# Mutating a minibinder against a Marinobacter N-acetyltransferase domain-containing protein

Target, an N-acetyltransferase domain-containing protein from Marinobacter sp.: MEQTVKKYYAFVPAKNGPVTFGLERLADIEDEIRVLHKEHYDETERGYLGTECNPSYDRYRASEEAGQFVVFTARVGENLVGQLCYWVFEDMHTNMKQAREDAFFIRKQFRGQKLAPALLSYAEDALRQLGCAMVGMTSKAPVGAPDLGPFLIKRGYKPIAMYYAKKLERKDVL

Starting binder: RKLDLNEFVIVTEEEYKEAIKKAEELRKKYGLNEIEDYDVLRVVAMGLKEGFTDEEIVEELRALL

Modelled complex:
């Protein structure tokens, strides 16, 4: 039996009106999510190691249908102002259902208003309701993004690993 | 006692409806027209969650002026 996650309202110290948090299906909101993805990538310009932003929304939707991807939204009225989404999986070493953050983005004009900590608090509770025993968040400070480390540590997260990436050169066969 | 107005509060749909109703009642009864609608609603929601009385909520609201 699939468990539903209740819609909640957040009141933050800002004059933008109440914010609605919810679990929404990517399949239903893809056009809005594409706008946030573009804003996110444009702001960060995270083409490190020569990569470019080219998401596969077909694969995202398939993972969502399989119960392996969830999207939490923040809305002011109907306006999608932020997202926090997770891959959900069973860890093969611990047999523990876990969530790993895929993206965490608040539109620039809504930052500095406690919306990020509120959305994260909502998501943690929602993931618990979905049966997750652990949640992982990422800080990409080493590649120039804002350092979420102190913010996450203050909220009880522990740094447990460093992630290193290397672009593998494609070689043509002659 | 005081509300921490630099914090957020998260409420259920039922609590949200209660806050709307209370905000309308307090605005009418105490003449809070110079306070933005969102600020009234937010302080009411926080106050209800913390168990504040109507008078305590209104005191918090007037401190915004």
């Amino acid at each position: 039996m699939e468990q539903t996650v209740k819609k909640y309202y957040a009141f933050v110290p800002a004059k933008n009106g109440p914010v609605t948090f919810g679990l929404e299906r990517l399949a239903d909101i893809e056009d809005e999510i594409r706008v946030l993805h573009k804003e996110h990538y444009d702001e960060t310009e995270r083409g490190y190691l020569g990569t470019e932003c080219n998401p596969s929304y077909d694969r995202y939707r398939a993972s969502e249908e399989a119960g392996q991807f969830v999207v939490f939204t923040a809305r002011v009225g109907e306006n999608l102002v932020g997202q926090l989404c997770y891959w959900v999986f069973e860890d093969m070493h611990t047999n523990m259902k876990q969530a790993r953050e895929d993206a965490f983005f608040i539109r620039k004009q809504f930052r500095g208003q406690k919306l990020a900590p509120a959305l994260l608090s909502y998501a943690e509770d929602a993931l618990r309701q979905l049966g997750c025993a652990m949640v992982g968040m990422t800080s990409k400070a080493p590649v120039g993004a804002p350092d979420l480390g102190p913010f996450l540590i203050k909220r009880g997260y522990k740094p447990i690993a460093m992630y290193y990436a290397k672009k593998l050169e494609r070689k043509d066969v002659l | 006692r005081k509300l921490d107005l630099n914090e957020f509060v998260i409420v259920t749909e039922e609590e949200y409806k209660e806050a709307i109703k209370k905000a309308e009642e307090l605005r009418k009864k105490y003449g809070l027209n110079e306070i933005e609608d969102y600020d009234v609603l937010r302080v009411v929601a926080m106050g209800l969650k913390e168990g504040f009385t109507d008078e305590e909520i209104v005191e918090e609201l007037r401190a915004l002026l």

All structures here are computed, and the effects on binding are predictions that no experiment has tested.

## 1. Asn6Gly + Glu13Pro + Tyr38Trp

Binder Asn6 grazes target Pro13 and Lys114, Glu13 rests against target Tyr9, and Tyr38 contacts target Phe11, Ala14, Gly17 and Pro18 while hydrogen-bonding to the Val12 backbone. What happens when all three change?

Prediction: The combination is harmful, leaving no reliable binding pose. Tryptophan lacks tyrosine's hydroxyl and proline lacks a backbone NH, either of which might matter. The starting binder remains the incumbent, the design each variant builds on and is compared with.

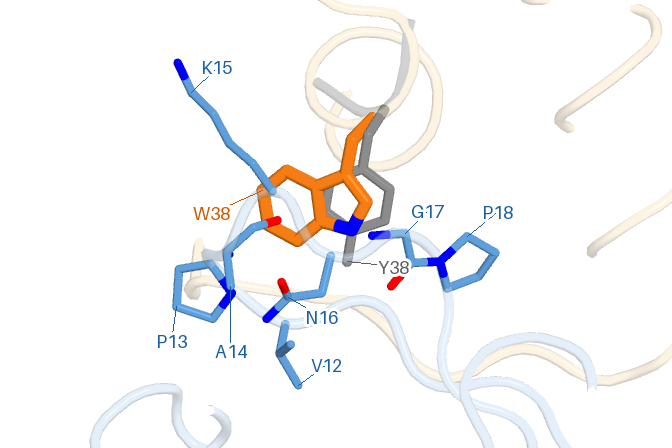
Tyr38Trp overlaid on the starting pose near target Val12 to Pro18, with the old side chain gray, the new one orange and target residues blue. These views use one predicted model apiece and draw its polar contacts as dashes; some don't hold up in repeat predictions, and the text doesn't count them.

## 2. Phe8Tyr + Tyr16Ser

Binder loop residue Phe8 touches target Val12, Pro117 and Ala118, while Tyr16, in the first helix, meets target Tyr9, Phe11 and Pro18. How do these mutations fare?

Prediction: They are harmful, and the model cannot place the binder with confidence. Serine is probably too small to cover the nonpolar patch under Tyr16.

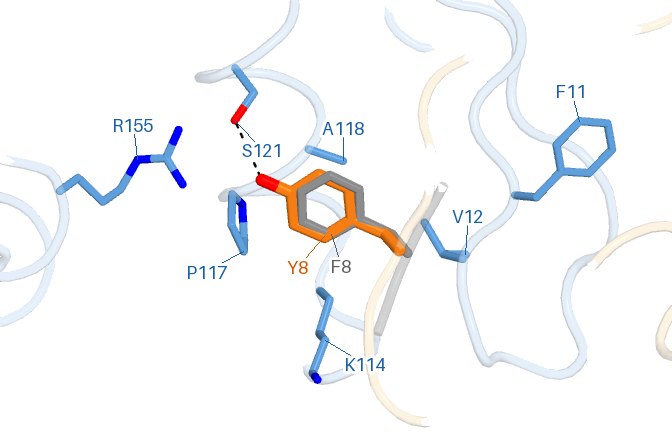
Phe8Tyr near target Val12, Pro117 and Ala118.

## 3. Asn6Ile + Glu7Leu

Binder Asn6 hardly reaches the target, while Glu7 forms a salt bridge with target Lys114. What if both loop residues become hydrophobic?

Prediction: This is harmful, with no dependable pose. Leucine cannot pair with lysine's charge, and both new side chains may be left exposed to water.

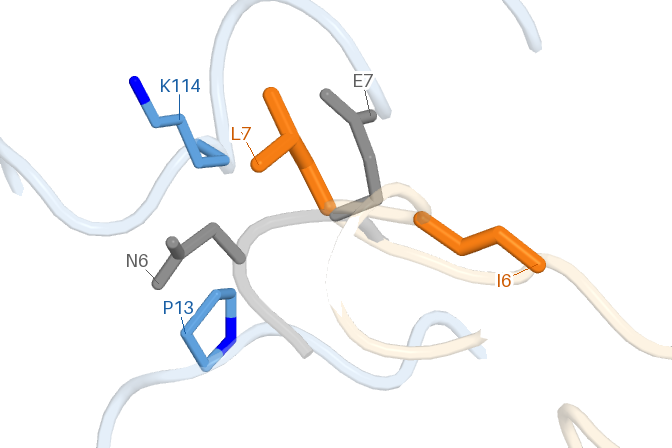
Asn6Ile and Glu7Leu near target Pro13 and Lys114.

## 4. Phe8Tyr + Thr12Asn + Arg42Lys

Binder Phe8 lies against target Val12, Pro117 and Ala118, Thr12 against target Tyr8, and Arg42, in the second helix, against target Phe11 and Pro13. What do these similar side chains do?

Prediction: The variant is harmless but no improvement, so it is set aside. Tyr8 adds contact with target Lys114 and a hydrogen bond to Ser121, and Asn12 still meets target Tyr8. Lys42 trades target Pro13 for a hydrogen bond to the Val12 backbone. Tolerance of Phe8Tyr here points to Tyr16Ser as the problem in variant 2.

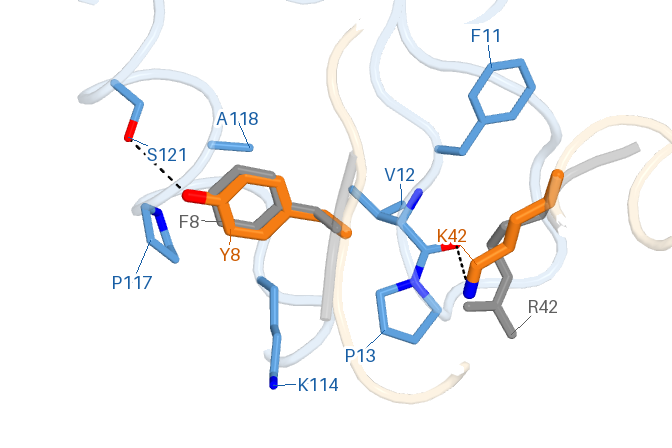
Phe8Tyr and Arg42Lys near target Phe11, Val12, Pro13 and Ser121.

## 5. Phe8Met + Thr12Asn

Binder Phe8 contacts target Val12, Pro117 and Ala118, and Thr12 contacts target Tyr8. What does methionine do alongside the asparagine?

Prediction: The pair is helpful and becomes the incumbent. Met8 reaches target Ala10, Val12, Lys114, Leu115 and Ala118, while Asn12 keeps its predecessor's partner. Binder Ile10 gains target Ala10, though Val11 loses side-chain packing with target Tyr9. A flexible chain may fit this surface better than a ring, but neither mutation is tested alone.

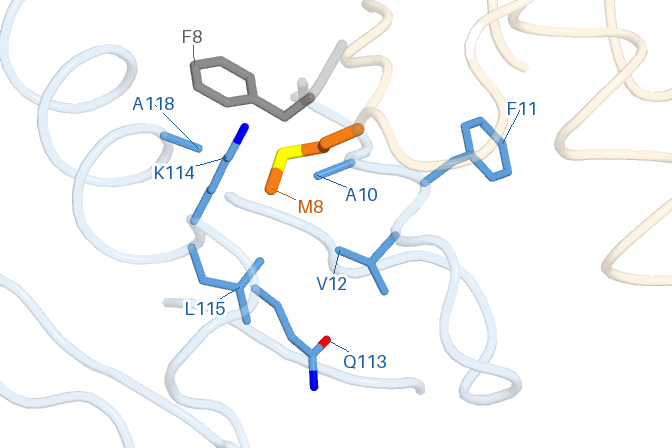
Phe8Met among target Ala10, Val12, Lys114, Leu115 and Ala118.

## 6. Glu7Asp + Glu36Ile + Arg42Asn

Binder Glu7 now only skims target Phe11, Pro13 and Lys114, Glu36 brushes target Lys15, and Arg42 lies over target Phe11 and Pro13. How does this trio fare?

Prediction: It is very harmful. Asp7 stays peripheral, Ile36 has no lasting contact, and Asn42 retains only target Phe11. Binder Asp39 also loses its salt bridge to target Lys15. Position 42 may need more reach or a positive charge.

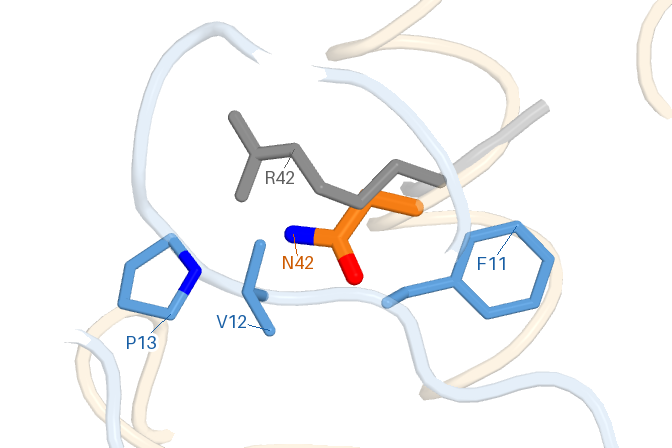
Arg42Asn beside target Phe11, Val12 and Pro13.

## 7. Leu5Ile + Tyr16Trp + Tyr38Phe

Binder Leu5 grazes target Pro13, and Tyr16 covers target Tyr9, Phe11 and Pro18. Tyr38 meets target Phe11, Lys15, Gly17 and Pro18 and hydrogen-bonds to the Val12 backbone. What follows from these swaps?

Prediction: The result is very harmful, and no convincing pose emerges. Phenylalanine has no hydroxyl to offer the target backbone, and tryptophan may crowd position 16.

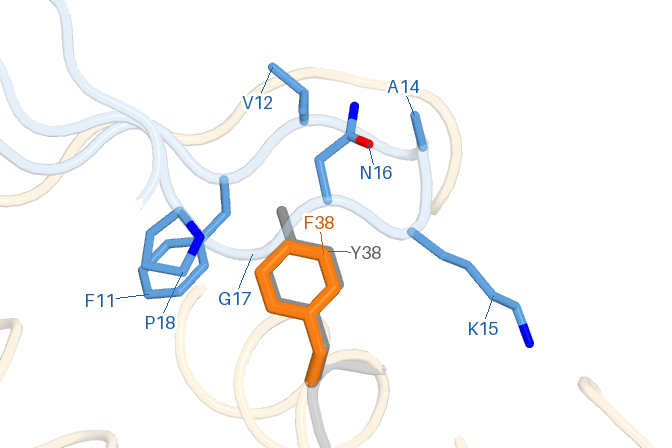
Tyr38Phe overlaid on the incumbent's pose near target Phe11, Val12 and Pro18.

## 8. Arg42Val + Ala45Ile

Binder Arg42 and Ala45 both face target Phe11, and Arg42 also touches Pro13. What do branched hydrophobic residues do here?

Prediction: They are very harmful, leaving the binder's placement uncertain. Valine gives up length and charge, isoleucine may crowd the target's ring, and both favor helices less than the residues they replace.

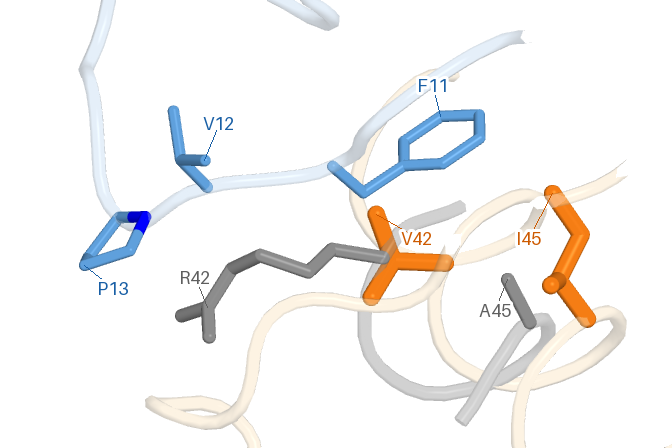
Arg42Val and Ala45Ile near target Phe11, Val12 and Pro13.

## 9. Glu36Lys + Leu41Lys + Arg42Gln

Binder Glu36 brushes target Lys15, Leu41 presses on target Phe11, and Arg42 spans target Phe11 and Pro13. What happens when the charges are rearranged?

Prediction: The effect is harmful. Lys36 makes no stable contact, Lys41 scarcely reaches target Phe11, and Gln42 keeps only that ring. The salt bridge from binder Asp39 to target Lys15 disappears. Weaker hydrophobic cover of Phe11 is one plausible cause.

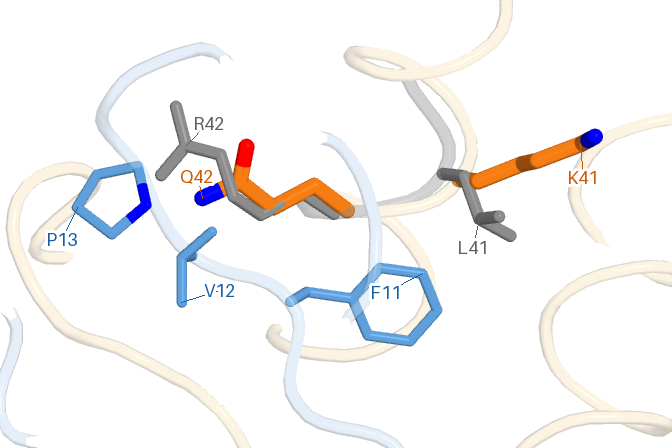
Leu41Lys and Arg42Gln near target Phe11, Val12 and Pro13.

## 10. Tyr16Trp + Arg42Trp

Binder Tyr16 touches target Tyr9, Phe11 and Pro18, while Arg42 touches target Phe11 and Pro13. How do two tryptophans fare?

Prediction: Together they are very harmful and yield no trustworthy pose. The space around target Phe11 may be too tight for them. Tyr16Trp also appears in variant 7, making it a suspect.

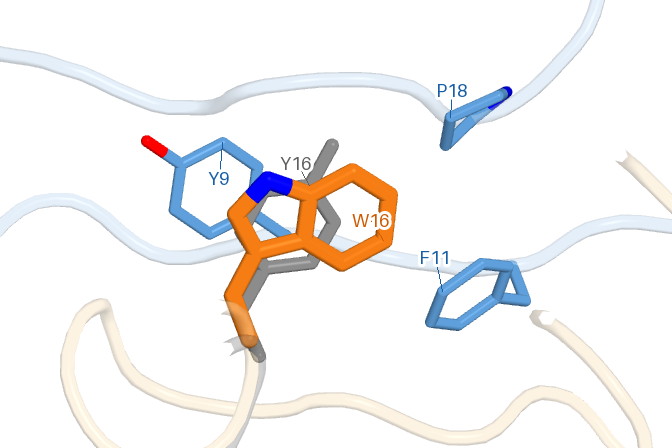
Tyr16Trp near target Tyr9, Phe11 and Pro18.

## 11. Val9Lys + Glu13Val

Binder strand residue Val9 contacts target Phe11 through both its side chain and backbone hydrogen bonding. Binder Glu13 leans on target Tyr9. What does replacing both do?

Prediction: It is very harmful, and the pose becomes unreliable. Lysine could still pair through its backbone, so the cause may be valine, a poor fit at the start of a helix.

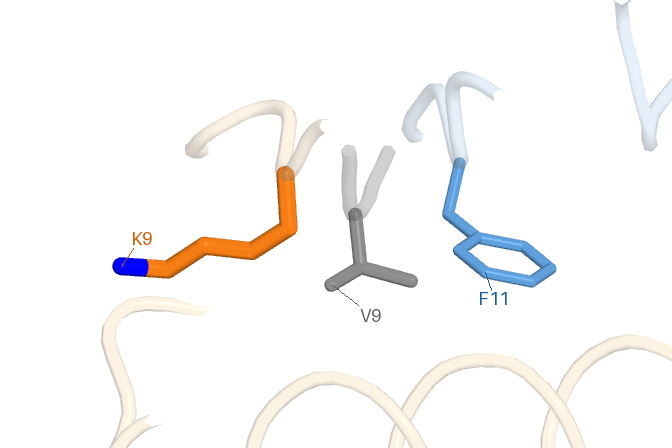
Val9Lys beside target Phe11.

## 12. Met8Thr + Ile10Val + Glu13Asp

Binder Met8 contacts target Ala10, Val12, Lys114, Leu115 and Ala118, Ile10 contacts target Tyr8 and Ala10, and Glu13 contacts target Tyr9. What if all three shrink?

Prediction: This is helpful, giving a new incumbent. Thr8 keeps target Val12 and hydrogen-bonds to the Gln113 backbone, Val10 retains both partners, and Asp13 hydrogen-bonds to target Tyr9. Binder Arg42 gains a hydrogen bond to the target's Val12 backbone. The new polar contacts may outweigh the lost packing, though no single mutation can be credited.

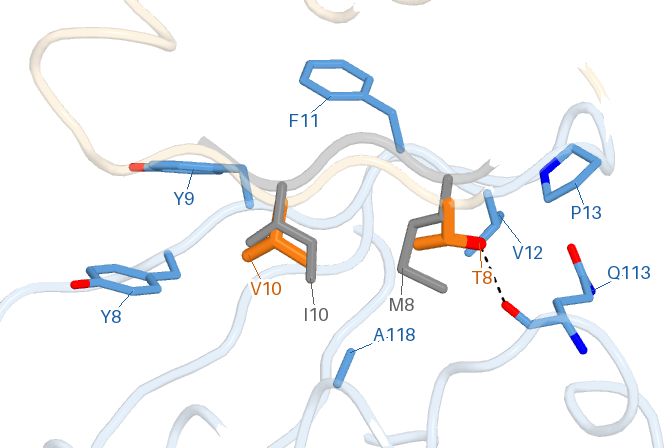
Met8Thr and Ile10Val near target Tyr8, Val12 and Gln113.

## 13. Val9Arg + Val40Phe + Leu48Arg

Binder Val9 pairs with and rests against target Phe11, while Val40 and Leu48, in the second helix, make no lasting target contact. How does this set fare?

Prediction: It is helpful and takes over as incumbent. Arg9 keeps the backbone pairing but loses the packing, and Phe40 and Arg48 stay off the interface. Binder Asp13 gains backbone hydrogen bonding with target Lys7, which may extend the strand pairing, but the contacts do not show which mutation helps. Tolerance of arginine adds suspicion to Glu13Val in variant 11.

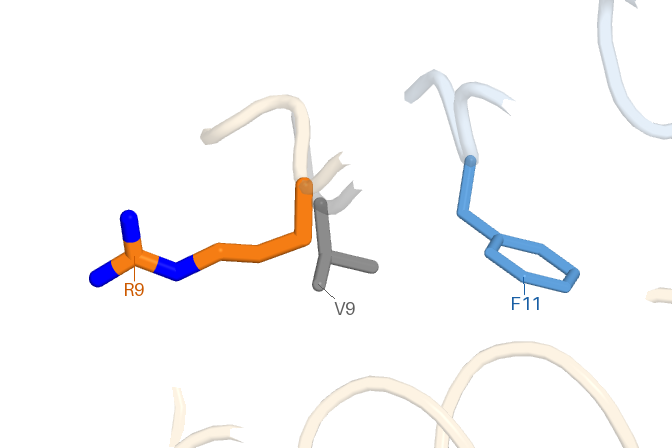
Val9Arg beside target Phe11.

## 14. Ala19Val + Asp37Asn + Arg42Lys

Binder Ala19 and Asp37 lack regular target contacts, while Arg42 meets target Phe11, Val12 and Pro13 and hydrogen-bonds to the Val12 backbone. What do these mutations change?

Prediction: They are harmless, and the incumbent stays. Val19 grazes target Phe11, Asn37 remains apart, and Lys42 keeps the ring contact and hydrogen bond, suggesting that either long, positive side chain serves. Binder Asp39 loses its salt bridge, which therefore seems dispensable here.

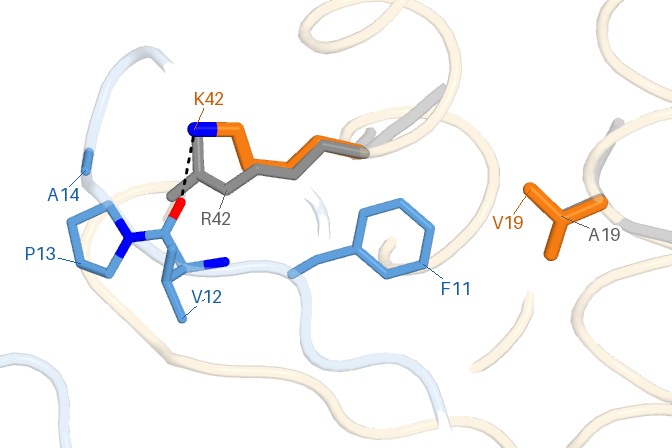
Ala19Val and Arg42Lys near target Phe11 to Ala14.

## 15. Leu5Phe + Leu41Met

Binder Leu5 skims target Pro13, and Leu41 sits against target Phe11. How do other hydrophobic residues compare?

Prediction: The pair is harmful. Both keep the same partners, although binder Asp13 loses packing with target Tyr9 and Arg42 with target Pro13. Similar losses are tolerated in variant 14, so the contacts leave this result unexplained.

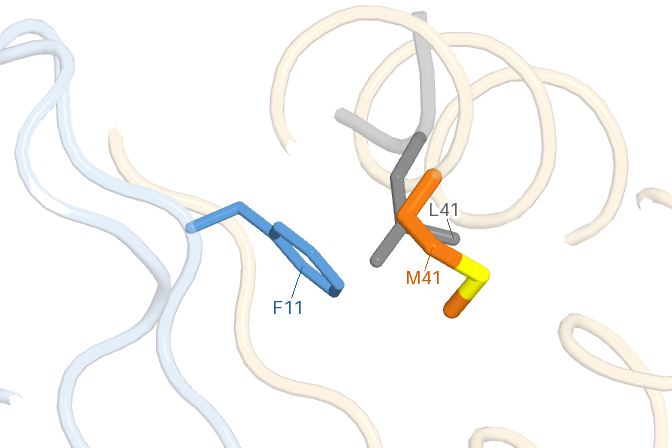
Leu41Met beside target Phe11.

## 16. Asp13Leu + Glu36Ile + Leu41Met

Binder Asp13 hydrogen-bonds to target Lys7 and Tyr9, Glu36 brushes target Lys15, and Leu41 touches target Phe11. What does this more hydrophobic variant do?

Prediction: It is very harmful, with no credible pose. Leucine's side chain cannot hydrogen-bond to target Tyr9, a plausible cost, but the other two mutations also occur in earlier harmful variants.

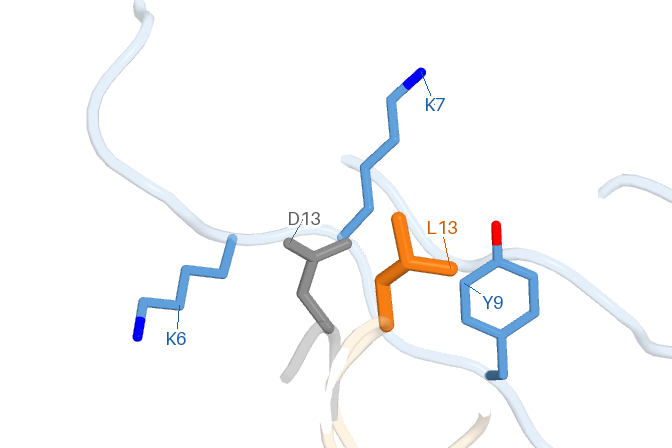
Asp13Leu near target Lys6, Lys7 and Tyr9.

## 17. Ala19Val + Asp37Asn + Ala63Lys

Binder Ala19, Asp37 and Ala63, one in each helix, make no consistent target contact. Does mutating them matter?

Prediction: The changes are harmless and are not kept. Val19 just reaches target Phe11, while the others stay clear, probably explaining the lack of effect. A new salt bridge from binder Glu14 to target Lys6 brings no evident gain.

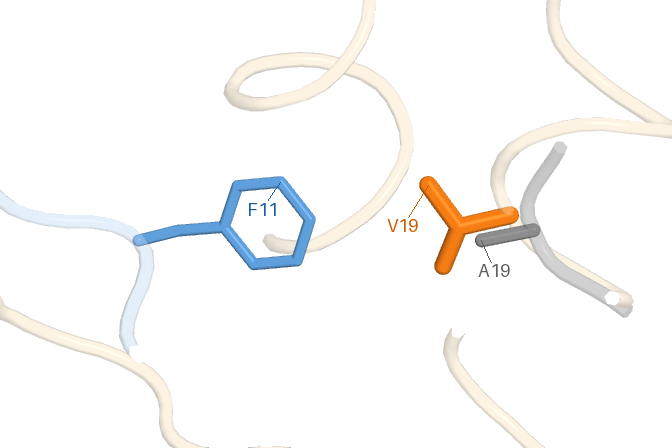
Ala19Val near target Phe11.

## 18. Ala19Val + Ile20Val + Ala63Lys

Binder Ile20, like Ala19 and Ala63, has no persistent target partner. What happens when these three change together?

Prediction: The variant is harmless, leaving the incumbent in place. Only Val19 touches the target, lightly at Phe11, and binder Tyr38 gains target Asn16. These additions seem too marginal to count.

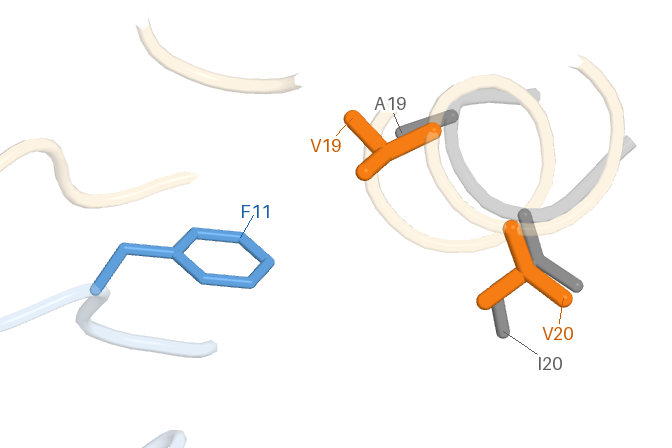
Ala19Val and Ile20Val near target Phe11.

## The final design and what the target wants

Variant 13 is the overall best, predicted to be far better than the start and to have a confidently modeled interface. It carries Phe8Thr + Val9Arg + Ile10Val + Thr12Asn + Glu13Asp + Val40Phe + Leu48Arg.

Final binder: RKLDLNETRVVNDEEYKEAIKKAEELRKKYGLNEIEDYDFLRVVAMGRKEGFTDEEIVEELRALL

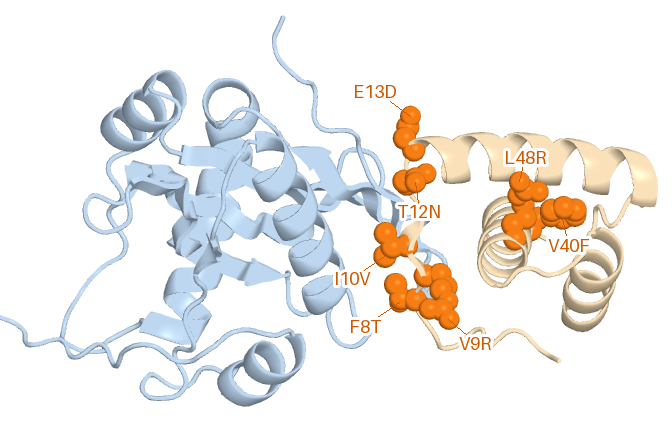
The final complex, with the target pale blue, the binder pale orange and side chains that differ from the start as orange spheres.

The predictions favor a binder strand whose positions 9 and 11 pair backbones with target Phe11 and Tyr9, with a compact hydrophobic residue at 10 against target Tyr8 and Ala10. On either side, they favor small polar residues: binder Thr8 toward the target's Gln113 backbone, and binder Asp13 toward target Lys7 and Tyr9. Binder Glu7 supplies a negative charge for target Lys114.

Around target Phe11, they favor binder tyrosines at 16 and 38, leucine at 41, a small alanine at 45, and arginine or lysine at 42, reaching the target's Val12 backbone. They disfavor added bulk around that ring, replacing either tyrosine, short or uncharged residues at 42, and nonpolar residues at 13. Because every variant combines mutations, these preferences for individual positions remain inferences.